Substitutions in a minibinder against a Streptomycetaceae NUDIX hydrolase

A tryptophan flanked by glycine and leucine was the most distinctive residue of the target site, on a NUDIX hydrolase from Streptomycetaceae. It lay in a loop between an acidic helix and a short strand. All structures and binding effects described here came from computation rather than measurement.

Target sequence: MPLPSPRLTRIAHLLLLDHRRHRVLLRDAADALTPPHIVCGTRQSYHQAATQAAGTWWGLTSWEAVPVIGHAWATPPGADRGRRTERRLLMATVTHPLRPRSEPAQLQVRWWNLGQVRQSHRPTHPTELADIVEGYWDGWLPDGPLTVEWA

Starting binder sequence: MRELLRFLESAGVDSPEVKKMFRSMEKSLKKVKRRLKKVEKEAKSGGGSSRLRRALRSAKRMLAFLLRIFYRDVARVVREERRRQ

Co-folded model of the target and the binder:
Amino acid sequence: MPLPSPRLTRIAHLLLLDHRRHRVLLRDAADALTPPHIVCGTRQSYHQAATQAAGTWWGLTSWEAVPVIGHAWATPPGADRGRRTERRLLMATVTHPLRPRSEPAQLQVRWWNLGQVRQSHRPTHPTELADIVEGYWDGWLPDGPLTVEWA
Amino acid sequence: MRELLRFLESAGVDSPEVKKMFRSMEKSLKKVKRRLKKVEKEAKSGGGSSRLRRALRSAKRMLAFLLRIFYRDVARVVREERRRQ
Repeated sequence: MPLPSPRLTRIAHLLLLDHRRHRVLLRDAADALTPPHIVCGTRQSYHQAATQAAGTWWGLTSWEAVPVIGHAWATPPGADRGRRTERRLLMATVTHPLRPRSEPAQLQVRWWNLGQVRQSHRPTHPTELADIVEGYWDGWLPDGPLTVEWA
Repeated sequence: MRELLRFLESAGVDSPEVKKMFRSMEKSLKKVKRRLKKVEKEAKSGGGSSRLRRALRSAKRMLAFLLRIFYRDVARVVREERRRQ
């Protein structure tokens, strides 16, 4: 009677939005722009992980996350059934400048204007990042979880 | 859209989650269609300013995006239901 060996890695991506300046906080990796992330603890929800990270990294004491907007399932083809990654995108609007408190150096985030993201032609993860942000700001996104493509 | 919902219901994919997805997507598509009609009405009265062209492109882009999201969500729900059965 061996117990199943669930190897689900759950990753919370924090998509911070500054609507007034039309910009988003993204990690600028060599191969893509992506919202910064944290791996959820075994008993930790996506929201708890994102809230803790935002508080620790940037001193955000009130994180008004929009209800989860994106589900991203990244299951590699032919992958071992015992190893899966689930990613969720949690969006929050910031209304004041971030104050780095304990931001890891390897996080490497900066603010990107949304027009710059589109004009750069750089890949993003999720692939439709700019559309998600624009749809959110303009009030066009449906309520509830969305299935987005993660490369 | 309503035909797809009826088809899924007849095939046994009948859940409150599916109905909520359809209602929410209908609301979003209505908003985009209203914006598209507004832009088209302004174009008839004034012609092709760069602001109007950008608004038209944005609305079309959002419509395409919403449809991609919707069909991916439907596909996910169908796979989940088949796994349960």

The 85-residue binder faced the target's Trp140 loop with helix 2, while helix 3 ran across the acidic helix (Asp131, Glu134) and the strand (Leu146 to Val148). Residues numbered above 85 always belong to the target; lower numbers belong to the binder unless stated otherwise. Each round modified the best design so far, called the parent.

1. F65I with L66P, both in helix 3, greatly weakened predicted binding. Phe65 had rested against the target's Glu128, Asp131 and Ile132, and Leu66 against Pro142. The variant could not be placed confidently. Proline lacks the amide hydrogen that a helix needs, and isoleucine offers less surface than phenylalanine, so either could have been responsible. The starting design remained the parent.

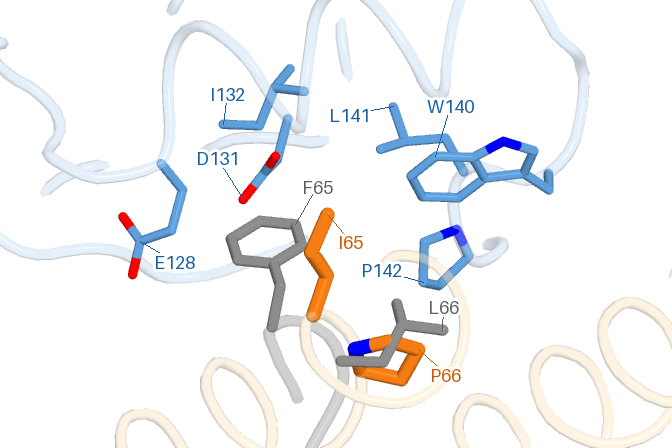
F65I and L66P near the target's Asp131, Ile132 and Pro142, with old side chains in gray, new ones in orange and target residues in blue. Here and below, any dashes link polar atoms that lie close in one sampled model; the text follows the consensus of the predictions, so the two can differ.

2. M25V, S28V and F65N, set against the parent, left the parent far ahead in predicted binding. In helix 2, Met25 and Ser28 had touched the target's Pro142, and Ser28 had hydrogen-bonded to the Trp140 backbone. Valine cannot make that bond, and asparagine would poorly replace the packing of the Phe65 ring. No reliable pose emerged, and the substitutions were dropped.

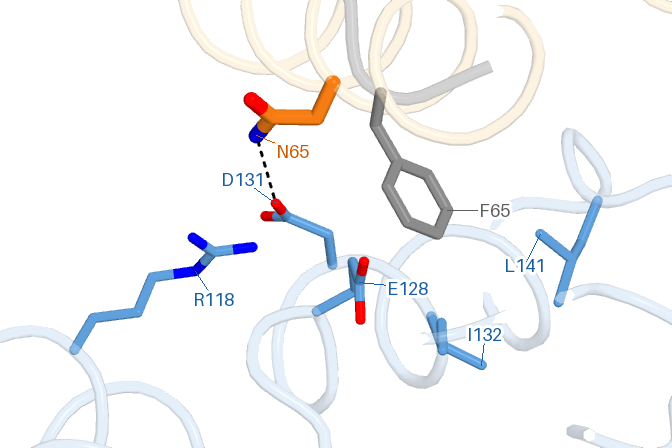
F65N beside the target's Glu128, Asp131 and Ile132.

3. Modelled binding by the S24W/I69M variant trailed the parent's by a wide margin. In helix 2, Trp24 exchanged serine's hydrogen bond to the Asp143 backbone for packing on Pro142 and Leu146. In helix 3, Met69 touched Glu128 instead of Leu146 and Val148. Ser28 and Val32 also lost their hold on the target loop, suggesting that added bulk had unseated helix 2. The parent was kept.

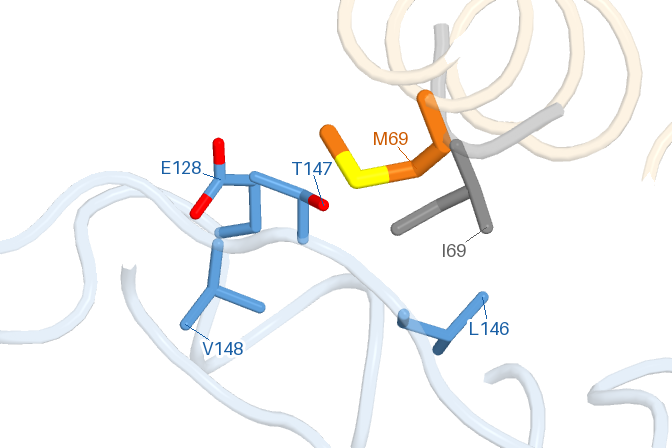
I69M with the target's Glu128, Leu146 and Val148.

4. S28L, M62L and R76Y together sharply reduced predicted binding and were discarded. In helix 3, Met62 had spanned the target's Asp131, Glu134 and Trp140, and Arg76 had hydrogen-bonded to Thr147 and touched the target's Trp73. No dependable pose was obtained. Leucine lacks both the hydroxyl of Ser28 and the flexible reach of Met62, but the individual costs could not be separated.

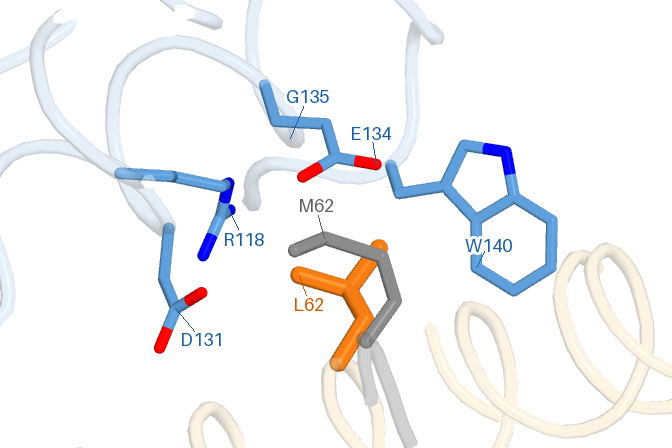
M62L among the target's Asp131, Glu134 and Trp140.

5. For I69L and R72L, both in helix 3, the computed binding comparison favored the parent, which was retained. Leu69 kept the contact with the target's Leu146 but not Val148. Leu72 packed on Thr147 and Glu149, giving up arginine's salt bridges to Glu128 and Glu149 and its hydrogen bond to the Thr147 backbone. Arg68 switched from Asp131 to Glu149, and Lys27 paired with Asp143. Which substitution caused the decline was unresolved.

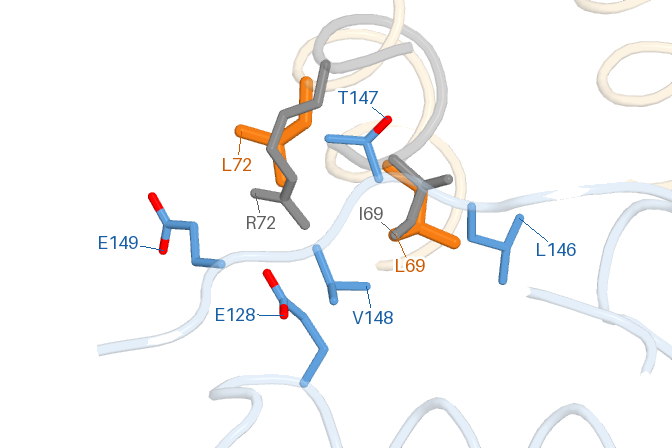
R72L and I69L near the target's Glu128, Leu146, Thr147 and Glu149.

6. Predicted binding by the R68L/R72K variant fell short of the parent's. Arg68, in helix 3, had formed salt bridges with the target's Glu128 and Asp131, whereas Leu68 made no lasting contact. Lys72 still paired with Glu128 but lost Glu149 and the bond to the Thr147 backbone, and Arg61 lost its bridge to Asp131. Weaker charge pairing with this acidic patch was a plausible cause. The parent stood.

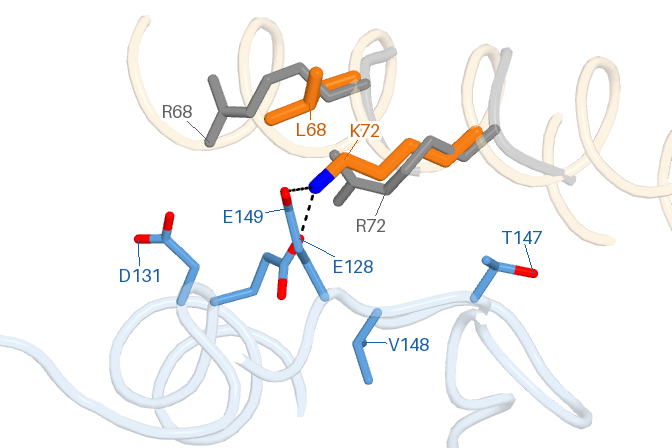
R72K and R68L facing the target's Glu128, Asp131 and Glu149.

7. S28R with M62S severely weakened modelled binding, and neither was kept. The variant had no trustworthy pose. Arginine probably needed more room than Ser28 had occupied against the target's loop backbone, while serine would be too short to cover Trp140 and the acidic helix as Met62 had.

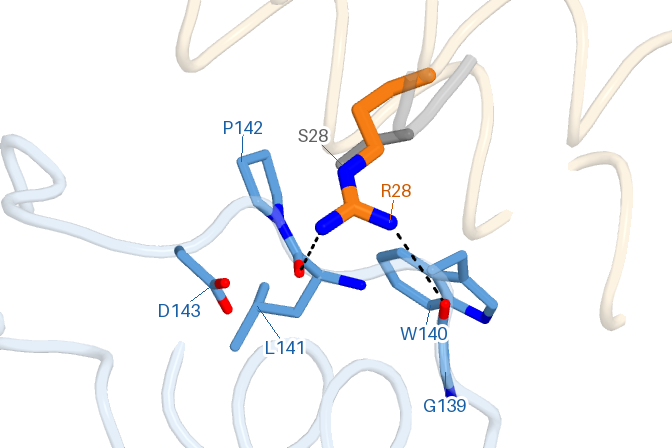
S28R at the target loop from Gly139 to Asp143.

8. A59Y and R61Y, both in helix 3, were weighed against the parent, with a large predicted binding advantage to the parent. Ala59 had only grazed the target's Trp140. Arg61 had bridged to Asp131 and Glu134, despite lying against the like-charged Arg118. Tyrosine could not supply that charge, and a ring at position 59 may have been hard to accommodate. The variant yielded no confident placement and was set aside.

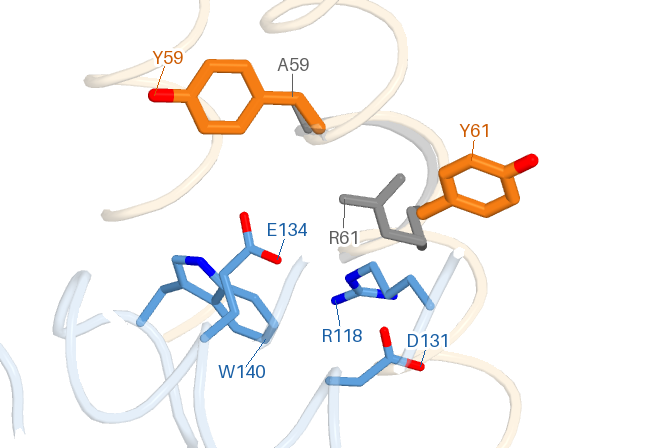
R61Y and A59Y with the target's Arg118, Asp131, Glu134 and Trp140.

9. Computed binding by the M25F/S58N/F65W variant lagged far behind the parent's. The substitutions enlarged side chains that had packed on the target's Pro142 (Met25), hydrogen-bonded to Glu134 (Ser58, helix 3) and lain against the acidic helix (Phe65). Crowding was a possible explanation, although no reliable pose was available to confirm it. The parent was unchanged.

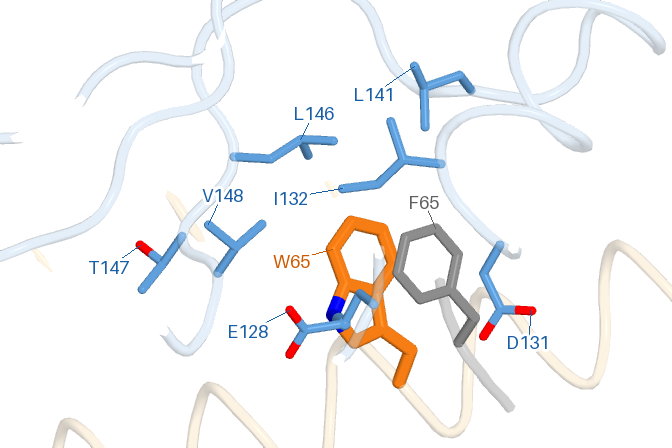
F65W near the target's Asp131, Ile132, Leu141 and Leu146.

10. M25I with D73V weakened predicted binding. Ile25 only brushed the target's Pro142, on which methionine had packed. Asp73, in helix 3, had hydrogen-bonded to both the backbone and side chain of Thr147; valine, with no polar group, made no steady contact. Lys27 gained a bridge to Asp143 as Arg61 lost its bridge to Asp131. The lost anchoring to the strand may have contributed, and the parent was kept.

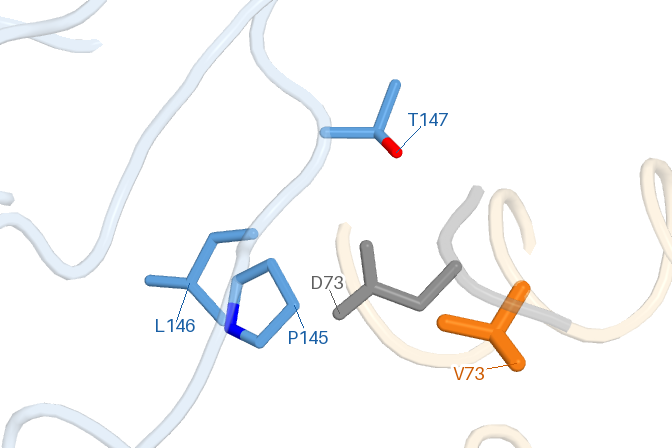
D73V beside the target's Pro145, Leu146 and Thr147.

11. S24I, V32W and R76V, compared with the parent, gave the parent a wide lead in modelled binding and were not adopted. Ile24 and Val76 lost the hydrogen bonds to the target's Asp143 and Thr147. Trp32, in helix 2, packed on Trp140 as valine had. Ser28 and Lys31 also lost their bonds to the loop backbone, and new contacts, including a Lys31 salt bridge to Asp143, apparently did not compensate.

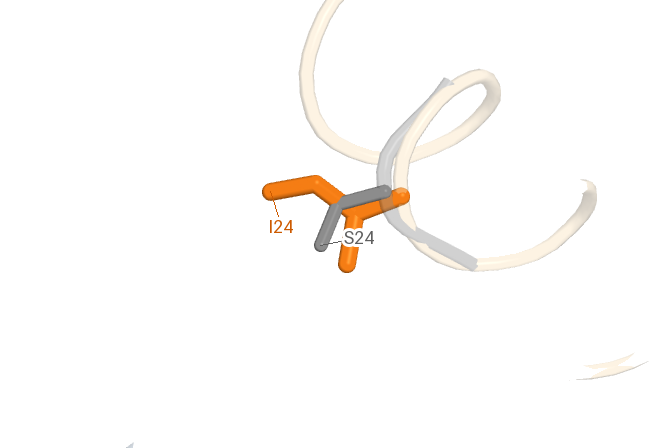
S24I, with the old binder laid onto the new pose and no target residue close enough to draw.

12. Predicted binding by the S10E/I69V variant surpassed that of the parent. Position 10, in helix 1, made no steady target contact with either side chain. Val69 kept the packing on the target's Leu146 and gave up Val148. The contacts did not explain the gain, though valine may have fitted the strand more easily than the longer residues tried there. This variant became the parent.

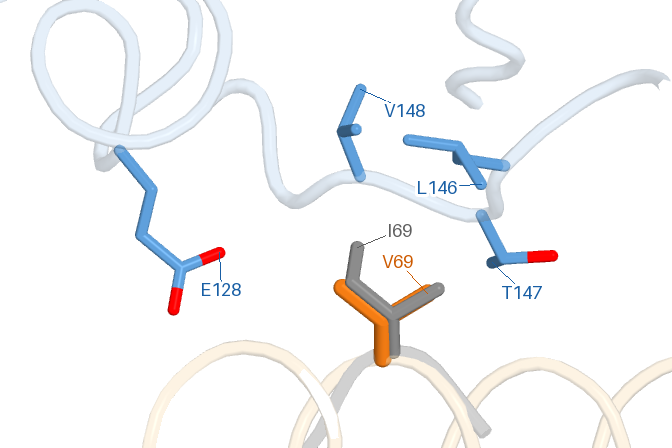
I69V against the target's Leu146, Thr147 and Val148.

13. A55R, A59L and R72L, all in helix 3, improved predicted binding and were carried forward. Arg55, like alanine, had no steady contact, but Leu59 now packed on the target's Trp140. Leu72 traded arginine's bonds to Glu128 and the Thr147 backbone for packing along Thr147, Val148 and Glu149. Arg68 moved from Asp131 to Glu149, and Phe65 reached Leu141. Broader nonpolar packing may have helped, but R72L had also featured in the decline of round 5, so it could not be credited alone.

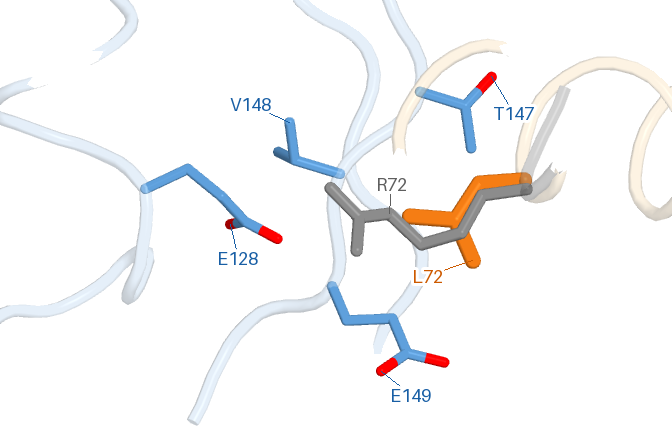
R72L with the target's Glu128, Thr147, Val148 and Glu149.

14. S24N, R61K and F65V versus the new parent gave a large computed binding advantage to the parent, which was retained. Asn24 preserved the bond to the target's Asp143 backbone. Lys61 paired with Asp131 but not Glu134, and Val65 touched only Asp131, leaving Glu128, Ile132 and Leu141. Ser58 lost Glu134 and Leu59 lost Trp140, suggesting that the smaller side chains had seated helix 3 less well.

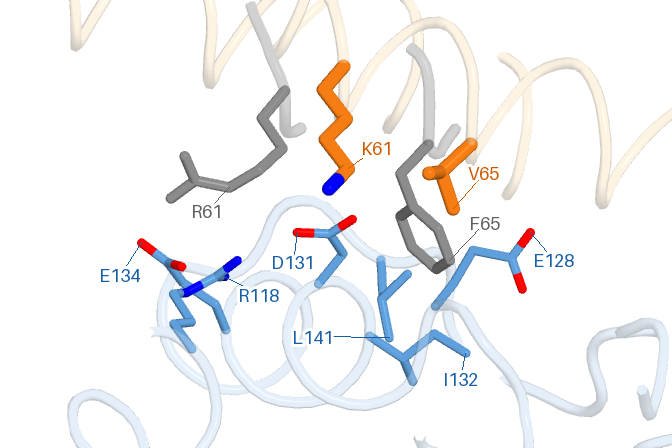
F65V and R61K near the target's Asp131, Ile132, Glu134 and Leu141.

15. Modelled binding by the M21V/L29W variant fell far below the parent's. Neither helix 2 position made steady target contact before or after. Nevertheless, Ser24 lost its bond to Asp143, Ser28 its packing on Pro142, and Val32 its packing on Trp140, while Lys27 and Lys31 found new loop contacts. Altered packing within the binder may have shifted the helix. Both substitutions were dropped.

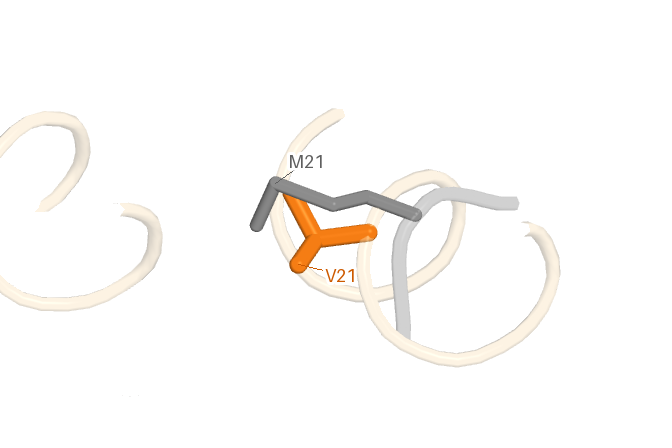
M21V, with the old binder overlaid on the new pose and no target residue near enough to show.

16. V32T, F65Y and L72I greatly weakened predicted binding, and the parent stayed in place. No credible pose was found. The first two put hydroxyl groups where nonpolar side chains had met the target's Trp140 (Val32) and Ile132 and Leu141 (Phe65), and burying an unpaired hydroxyl is costly. Isoleucine also changed the shape that Leu72 had presented to the strand.

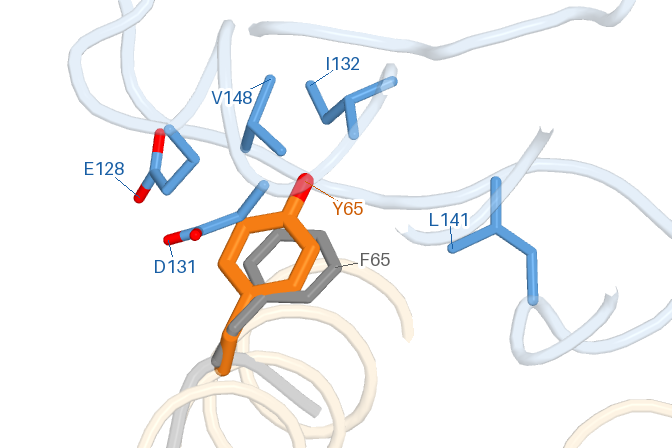
F65Y, with the variant laid onto the earlier design's pose, near the target's Glu128, Asp131, Ile132 and Leu141.

17. With L66F and R83A, both in helix 3, the predicted binding comparison strongly favored the parent, which was kept. Ala83 removed a positive charge near the target's Arg84. Phe66 packed on Trp140 and Pro142, which leucine had only skimmed in this parent. However, Ser24 and Ser28 lost their hydrogen bonds to the loop and Met25 left Pro142, as though the ring had displaced helix 2.

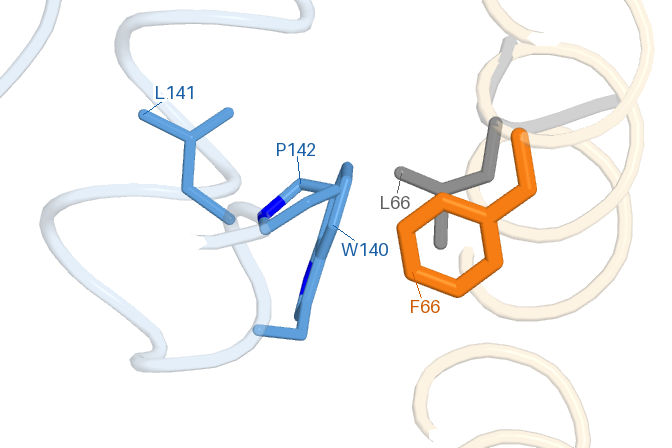
L66F against the target's Trp140, Leu141 and Pro142.

18. Computed binding by the S28K/S58K/L66F variant trailed far behind the parent's, and it was not adopted. Lys28 lost the bond to the target's Trp140 backbone and scarcely reached Pro142. Lys58 paired with Asp138 in place of serine's bond to Glu134, and Phe66 again packed on Trp140 and Pro142. The binder shifted, with Ser24, Met25 and Lys31 losing loop contacts, again consistent with crowding at the loop.

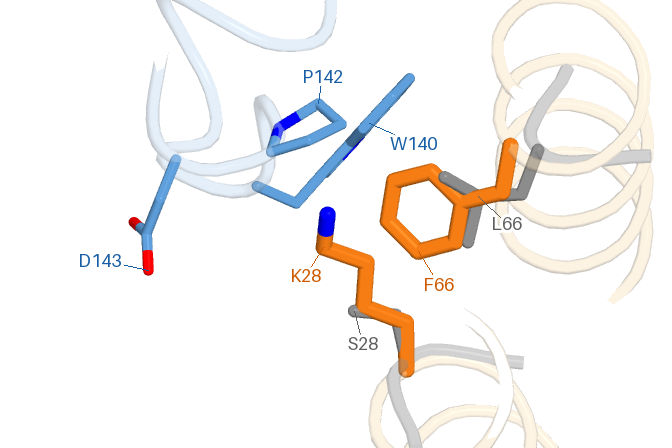
S28K and L66F, with the old binder laid onto the new pose, near the target's Trp140, Pro142 and Asp143.

The best design was that of round 13, carrying S10E, A55R, A59L, I69V and R72L. Its interface was confidently modelled, and its predicted binding exceeded that of the starting design.

Final binder sequence: MRELLRFLEEAGVDSPEVKKMFRSMEKSLKKVKRRLKKVEKEAKSGGGSSRLRRRLRSLKRMLAFLLRVFYLDVARVVREERRRQ

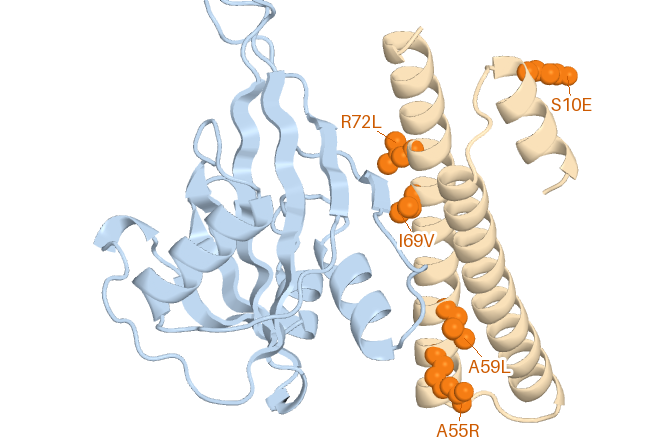
The final complex, with the target in pale blue, the binder in pale orange and side chains that differ from the start as orange spheres.

Because substitutions were always combined, preferences at single positions remained inferences. At the target loop, the predictions favored small polar Ser24 and Ser28, along with Lys31, bonding to the backbone, and Met25 on Pro142. Trp140 was covered by the aliphatic surfaces of Val32, Leu59 and Met62 and by the long side chains of Lys31 and Arg35.

At the acidic helix, they favored phenylalanine at position 65, with Arg61 and Arg68 pairing with nearby carboxylates and Ser58 bonding to Glu134. Along the strand, they favored compact Val69 on Leu146, Leu72 in combination with its accompanying substitutions, and polar Asp73 and Arg76 bonding to Thr147.

The predictions disfavored every variant that replaced Phe65, Met62, Arg61 or Arg68, enlarged positions 24, 28 or 66, or removed the hydrogen bonds to Thr147 at positions 73 or 76. They also cautioned against repacking helix 2 from behind, and against new contacts gained at the cost of its hydrogen bonds to the loop backbone.